User: My target is an aryl-sulfate sulfotransferase from Pseudomonadota, possibly just one domain: MCQIFTSAAPDLYASRARAIRLSGVATSLRLENIYWQALEEIGARDGLSVPQLVSRLHDELEQAGTLGDRANFTSFLRVTCTRYLQLQLQGLIPASPEVPIRTLDASAVLAGERRHAQRRQDKCSSRMDAARAA

My starting nanobody is: EVQLVESGGGLVQAGGSLRLFCAASGFSVSLKEIAWLRQAPGKRREWVALIFGEDMKTYADSVKDRFTISRDNAKNTVSLQMNSLKPEDTAIYFCARYLGLNIDLWGQGTQVTVSS

Co-folded model of the target and the binder:
Amino acid sequence: MCQIFTSAAPDLYASRARAIRLSGVATSLRLENIYWQALEEIGARDGLSVPQLVSRLHDELEQAGTLGDRANFTSFLRVTCTRYLQLQLQGLIPASPEVPIRTLDASAVLAGERRHAQRRQDKCSSRMDAARAA
Amino acid sequence: EVQLVESGGGLVQAGGSLRLFCAASGFSVSLKEIAWLRQAPGKRREWVALIFGEDMKTYADSVKDRFTISRDNAKNTVSLQMNSLKPEDTAIYFCARYLGLNIDLWGQGTQVTVSS
């Protein structure tokens, strides 16, 4: 197990700064290359460049009033990349690259995500109950 | 053997309806990514509808609100209900299974012709 994780290509976790225009302001964002690659994949499904995808996500967070500062936004981007892969594993985002994210029913995806989170909590409770009975 | 076989194609007037069926053998359609694609004469093959996961569904913009994909696990079939058909929907329709990023199984296709 250790060699699988410790032999990752170093370029994947090397960080790079990119200048992206957010709400008309040139902003420097720093992420590890693995996240830039994931954002490129996500954007490509909908015909968006990474700057276009990132700018849209920023605008949506601002309009919802949930974004605080730049550190929160880079954390949001990393979480978004991880969540994308999790949603694919859960069968809530199809693996098919031809299917744009924008065609998905957001309510159905979010409901499915909540069901998977509940299953995870139920398994955790069952393991603790079994450990106590032993 | 592992197969997909389409049926239900035919000739229909514009504004009409048609239902296509995709019968799977050698594997269960449950939880699989099964798509309908189509190819019109002289055009590239295009994705039309997808069913995936626990009955998640999505559609190409050109057919949204007119076409409905469904899965019947008991009969091991996927179907495509096509309403309000237009001449532009004329094509050979294929059902296909995705394995990851790629289609690993194709049906033979069924012709749908919509006359004006």
């Amino acid at each position: 197990m250790c060699q699988i994780f410790t032999s990752a290509a170093p370029d994947l976790y090397a960080s790079r700064a990119r200048a992206i225009r957010l709400s008309g302001v040139a902003t420097s964002l720093r992420l590890e290359n693995i996240y830039w690659q994931a954002l490129e994949e996500i954007g490509a499904r909908d015909g968006l460049s990474v700057p276009q995808l990132v700018s849209r996500l920023h605008d949506e967070l601002e309009q919802a009033g949930t974004l605080g500062d730049r550190a929160n936004f880079t954390s949001f981007l990393r979480v978004t990349c991880t969540r994308y892969l999790q949603l694919q594993l859960q069968g809530l985002i199809p693996a098919s690259p031809e299917v744009p994210i924008r065609t998905l029913d957001a309510s159905a995806v979010l409901a499915g995500e909540r069901r998977h989170a509940q299953r995870r909590q139920d398994k955790c409770s069952s393991r603790m109950d079994a450990a106590r009975a032993a | 053997e592992v197969q997909l076989v389409e049926s239900g194609g035919g000739l229909v007037q514009a504004g009409g309806s048609l239902r296509l069926f995709c019968a799977a053998s050698g594997f269960s359609v449950s939880l699989k990514e099964i798509a309908w694609l189509r190819q019109a004469p002289g055009k590239r093959r295009e994705w039309v509808a997808l069913i995936f996961g626990e009955d998640m569904k999505t559609y190409a913009d050109s057919v949204k609100d007119r076409f409905t994909i469904s899965r019947d696990n008991a009969k091991n079939t996927v179907s495509l209900q096509m309403n309000s058909l237009k001449p532009e929907d004329t094509a050979i329709y294929f059902c296909a299974r995705y394995l990851g990023l790629n289609i690993d199984l194709w049906g033979q296709g069924t012709q749908v012709t919509v006359s004006s």

How does it sit on the target?

Reply: All structures and binding outcomes here are computed predictions, not assay measurements. Numbering is sequential along each chain, not by an antibody scheme.

The binder covers the target's loop from G91 to P100 and residues just beyond. In CDR1, E33 meets target P94 and hydrogen-bonds to A95 and S96. In CDR2, L50, F52, M56 and T58 lie across a largely nonpolar patch including target L92, P94 and L104. Framework W47 rests against target V99, P100 and T103, while CDR3's Y98 and L101 reach target S96 to E98. Binder E54 and D61 form salt bridges with target R119 and R102, respectively.

User: What does F52->Y + T58->A do?

Reply: F52 lies against target G91 to P94 and L104, while T58 hydrogen-bonds to target T103 and touches L104. The pair is predicted to improve binding, so this mutant becomes the parent for further changes. Y52 leaves L104 but adds a hydrogen bond to target L92's backbone. A58 only grazes the surface, and binder E54 loses its salt bridge. The new hydroxyl may outweigh these losses, though neither change is tested alone.

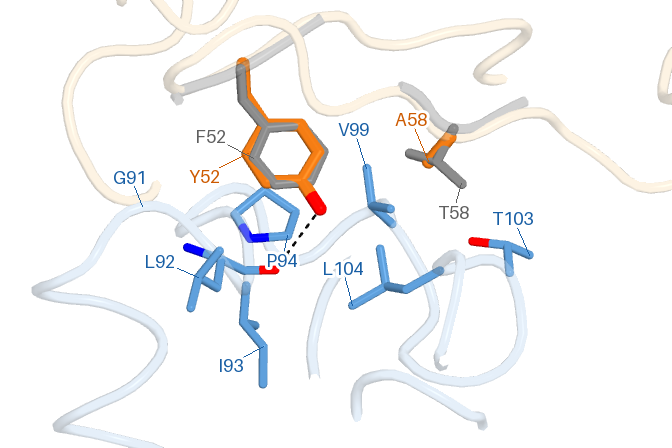
F52->Y + T58->A, with old side chains gray, new ones orange, and target G91 to P94, V99, T103 and L104 blue. These views use one predicted model apiece and draw its polar contacts as dashes; the text goes by what most predictions agree on, which may be fewer bonds.

User: And Y52->H + Y59->W?

Reply: Y52 covers target G91 to P94, while Y59 in CDR2 just brushes target T103. Predicted affinity falls sharply. The mutant cannot be placed reliably, so its contacts are unknown. Either losing tyrosine at 52 or adding bulk at 59 could be responsible.

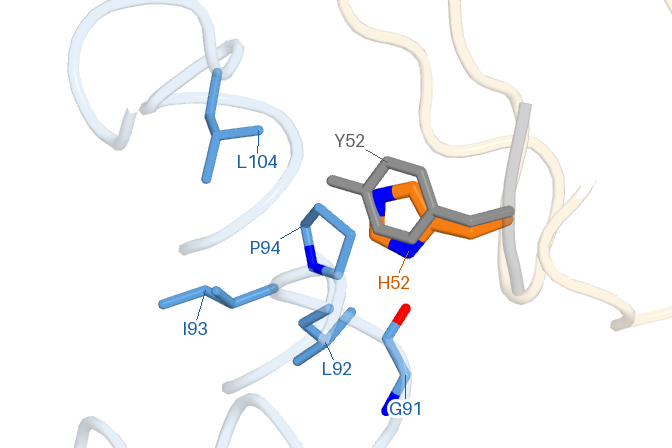
Y52->H beside target G91 to P94 and L104.

User: What about Y59->F alone?

Reply: Y59 has only that glancing contact with target T103. Predicted binding is essentially unchanged, and the parent stays. F59 skims the same residue, suggesting that the hydroxyl contributes little here.

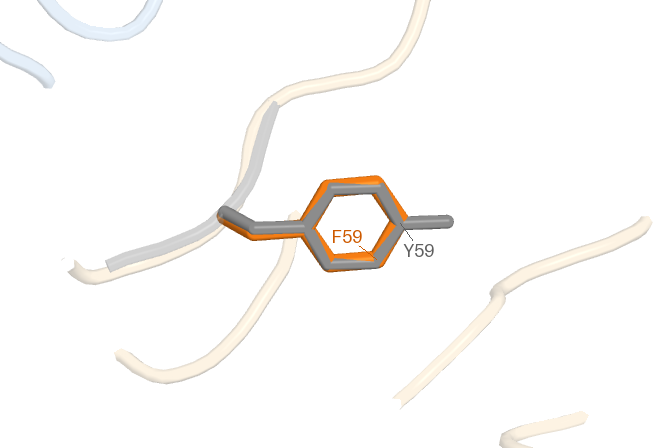
Y59->F, with no target residue close enough to draw.

User: What happens with E33->D?

Reply: E33 touches target P94 and A95, hydrogen-bonding to the A95 and S96 backbone and the S96 side chain. This mutant ranks about the same and is not kept. The shorter D33 makes no lasting contact, but binder E54 regains target R119, and CDR3 adds contacts with target A95 and E98. Those gains may compensate, or retaining the negative charge may suffice.

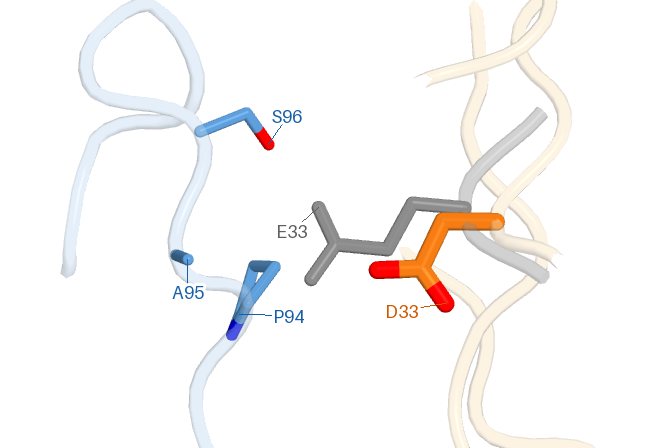
E33->D near target P94, A95 and S96.

User: How does M56->I fare?

Reply: M56 nestles against target L92, A108 and V109. Predicted affinity is lower. I56 loses V109, and the contacts of binder E33 and L101 shift too. Methionine's long, flexible chain probably spans this nonpolar patch better than branched isoleucine.

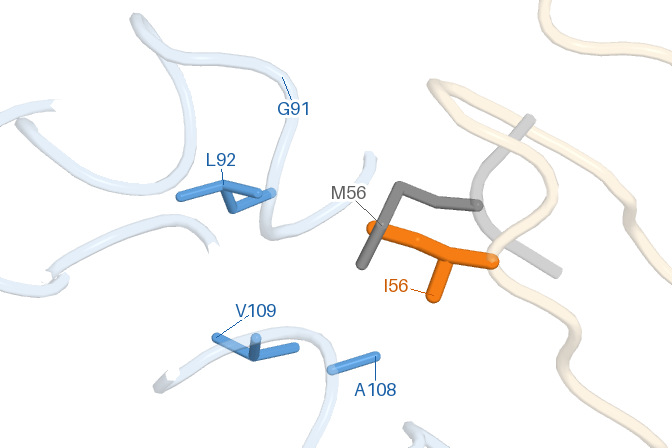
M56->I among target G91, L92, A108 and V109.

User: And L50->S?

Reply: In the parent, L50 contacts target P94 and V99. Predicted binding holds about level, so leucine stays. S50 scarcely reaches V99, and binder E33 loses its hydrogen bonds to the target backbone. The contacts do not explain why these losses are tolerated.

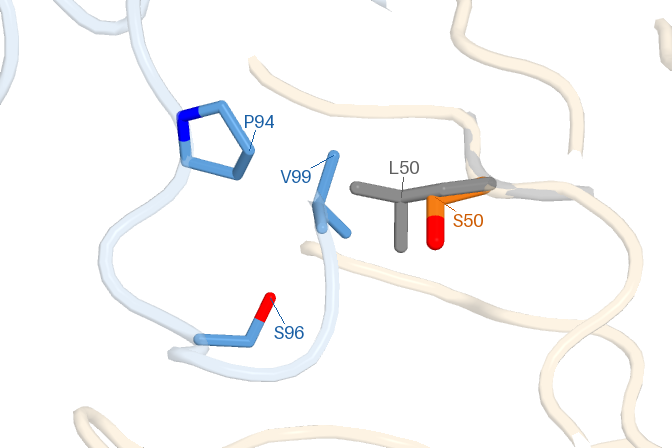
L50->S near target P94, S96 and V99.

User: What about Y52->D + Y59->W?

Reply: Y52 lines target G91 to P94 and bonds to L92's backbone, while Y59 lightly touches target T103. The mutant ranks far worse, and no dependable binding arrangement emerges. A charge on this nonpolar patch could be costly, but both mutants containing W59 also alter position 52, so the effects cannot be separated.

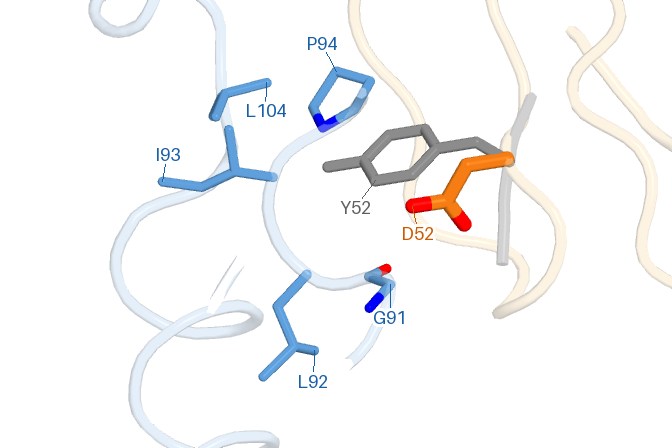
Y52->D laid onto the parent's pose, beside target G91 to P94 and L104.

User: What does Y98->A do in CDR3?

Reply: Y98 leans on target S96 and hydrogen-bonds to target E98. The change is predicted to impair binding. A98 holds no stable contact, and binder L101 loses target P97. Tyrosine's reach and hydroxyl likely help hold CDR3 against the loop.

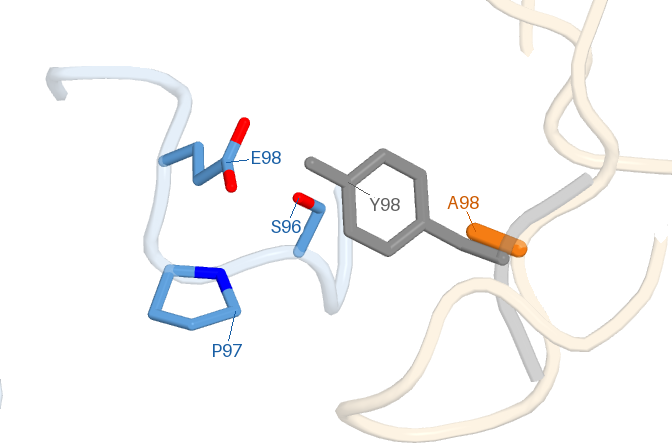
Y98->A opposite target S96, P97 and E98.

User: How about L50->I?

Reply: L50 sits against target P94 and V99. Predicted affinity rises, and this mutant becomes the parent. I50 keeps only V99, so the contacts offer no clear explanation. Isoleucine's branching may suit the binder's local backbone.

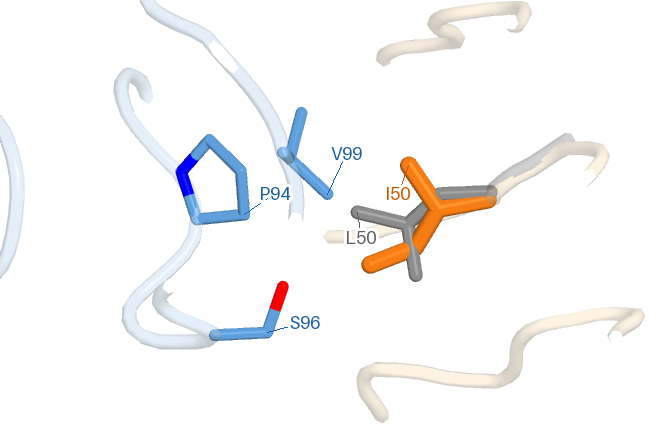
L50->I beside target P94, S96 and V99.

User: And E33->Q?

Reply: E33 contacts target P94 and A95 and hydrogen-bonds to the backbone of A95 and S96. Predicted binding is reduced. Q33 retains P94 but neither hydrogen bond. Since glutamine is similar in size and aspartate is tolerated in the previous parent, charge seems more important than length.

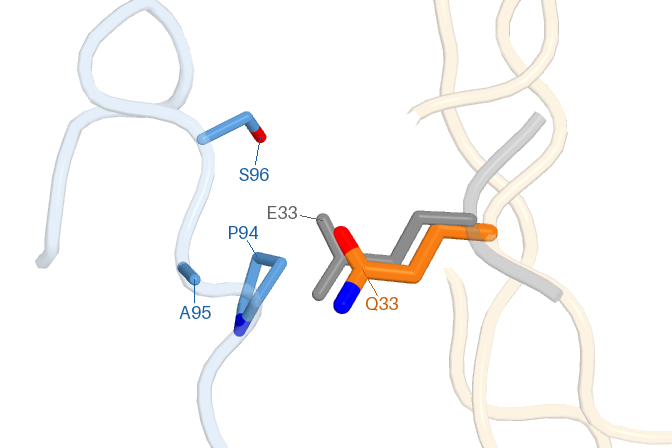
E33->Q next to target P94, A95 and S96.

User: What happens with A58->L?

Reply: A58 now rests against target T103. Predicted affinity is much lower, and the binder's placement becomes uncertain. Both threonine and alanine fit here, so leucine may simply be too large.

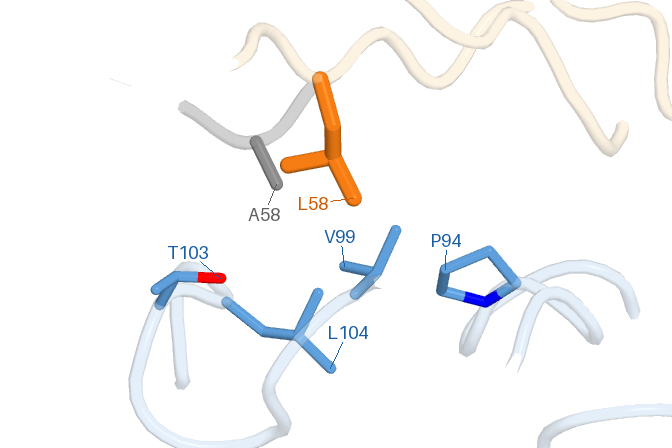
A58->L near target P94, V99, T103 and L104.

User: What about E33->I?

Reply: E33 sits by target P94 and bonds to the A95 and S96 backbone. This mutant ranks worse. I33 merely grazes S96, although binder L101 gains target A95. A nonpolar side chain cannot accept hydrogen bonds, and the result again suggests a preference for an acid.

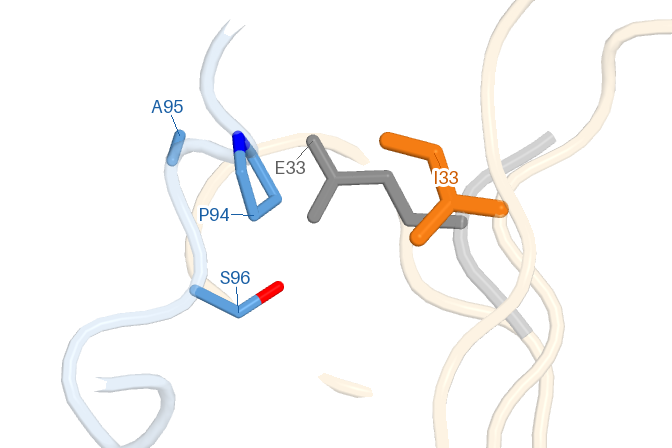
E33->I facing target P94, A95 and S96.

User: And Y52->K?

Reply: Y52 lays its ring along target G91 to P94 and bonds to L92's backbone. Predicted binding is greatly reduced, with no trustworthy structure to inspect. Flexible, charged lysine is probably a poor substitute for a flat ring on this surface.

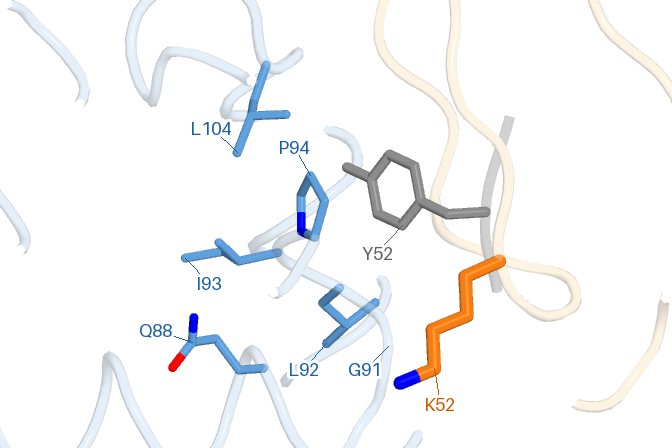
Y52->K beside target Q88, G91 to P94 and L104.

User: How does Y52->I compare with the parent?

Reply: It replaces the same ring and backbone bond at target G91 to P94. Predicted affinity falls steeply. I52 still touches that whole stretch, but the bond to L92 disappears, as does binder Y98's bond to target E98. Nonpolar contact alone appears insufficient, with aromatic shape and perhaps the hydroxyl also mattering.

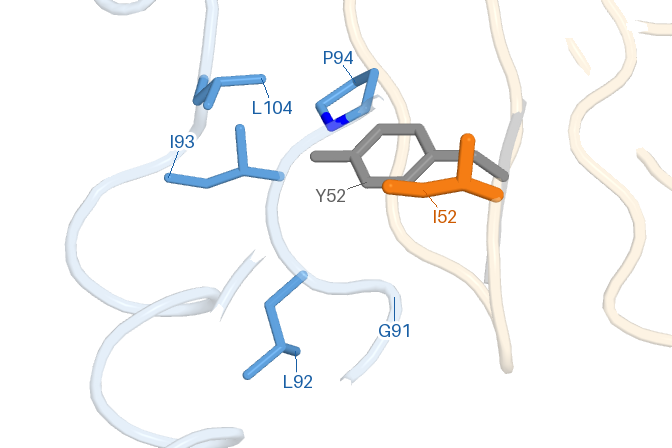
Y52->I against target G91 to P94 and L104.

User: What does E33->F + Y52->G do?

Reply: E33 bonds to the target backbone at A95 and S96, and Y52 covers target G91 to P94. Together, the changes are predicted to impair binding severely. F33 contacts target G91, I93 and P94, while G52 hardly reaches G91. Binder G53 gains a backbone hydrogen bond to G91, but binder M56 loses target A108 and V109. A ring at 33 apparently cannot make up for removing both the acid and the tyrosine.

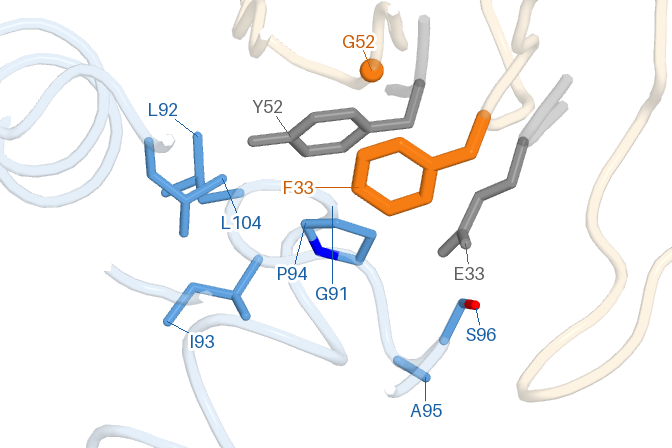
E33->F + Y52->G along target G91 to S96 and L104.

User: And L101->K?

Reply: L101 in CDR3 makes only faint contact with target A95 and P97. Predicted binding is improved, and the change is kept. K101 forms a salt bridge with E41 on a target helix, likely turning an underused position into a useful charge pair.

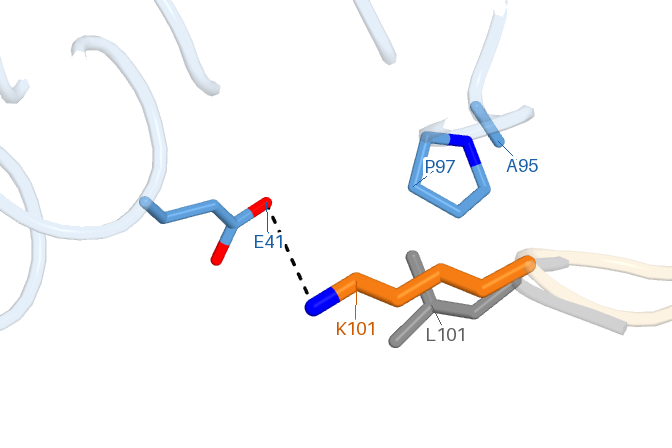
L101->K with target E41, A95 and P97.

User: Which design ranks best overall?

Reply: The one carrying L50->I + F52->Y + T58->A + L101->K. Its predicted binding is far better than the starting design's, and its interface is modelled with confidence.

Its sequence is: EVQLVESGGGLVQAGGSLRLFCAASGFSVSLKEIAWLRQAPGKRREWVAIIYGEDMKAYADSVKDRFTISRDNAKNTVSLQMNSLKPEDTAIYFCARYLGKNIDLWGQGTQVTVSS

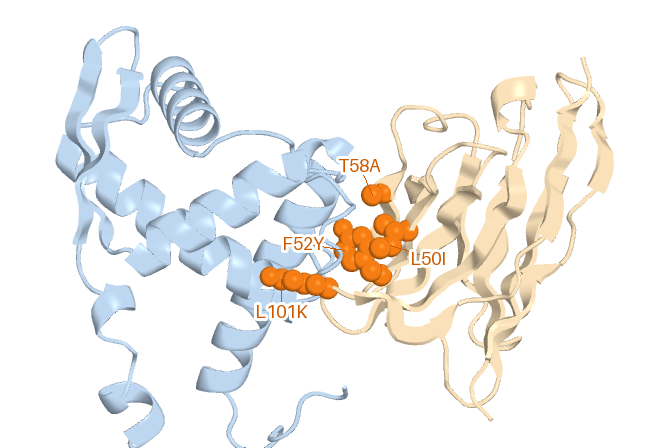
The final complex, with the target pale blue, the binder pale orange and side chains that differ from the start as orange spheres.

User: What does this target want from a binder?

Reply: The predictions favor an aromatic ring at binder position 52, with tyrosine covering target G91 to P94 and bonding to L92's backbone. They also favor an acid at 33 near target A95 and S96, methionine at 56 reaching target V109, tyrosine at 98 beside target S96, and lysine at 101 pairing with target E41. Isoleucine is preferred at 50, and a small side chain fits at 58. Binder W47 and D61 supply nonpolar contact and a salt bridge to target R102, though neither is varied.

The predictions disfavor lysine or isoleucine at 52, glutamine or isoleucine at 33, isoleucine at 56, leucine's bulk at 58 and trimming 98 to alanine. Position 59 tolerates phenylalanine, while the effect of tryptophan there remains unresolved.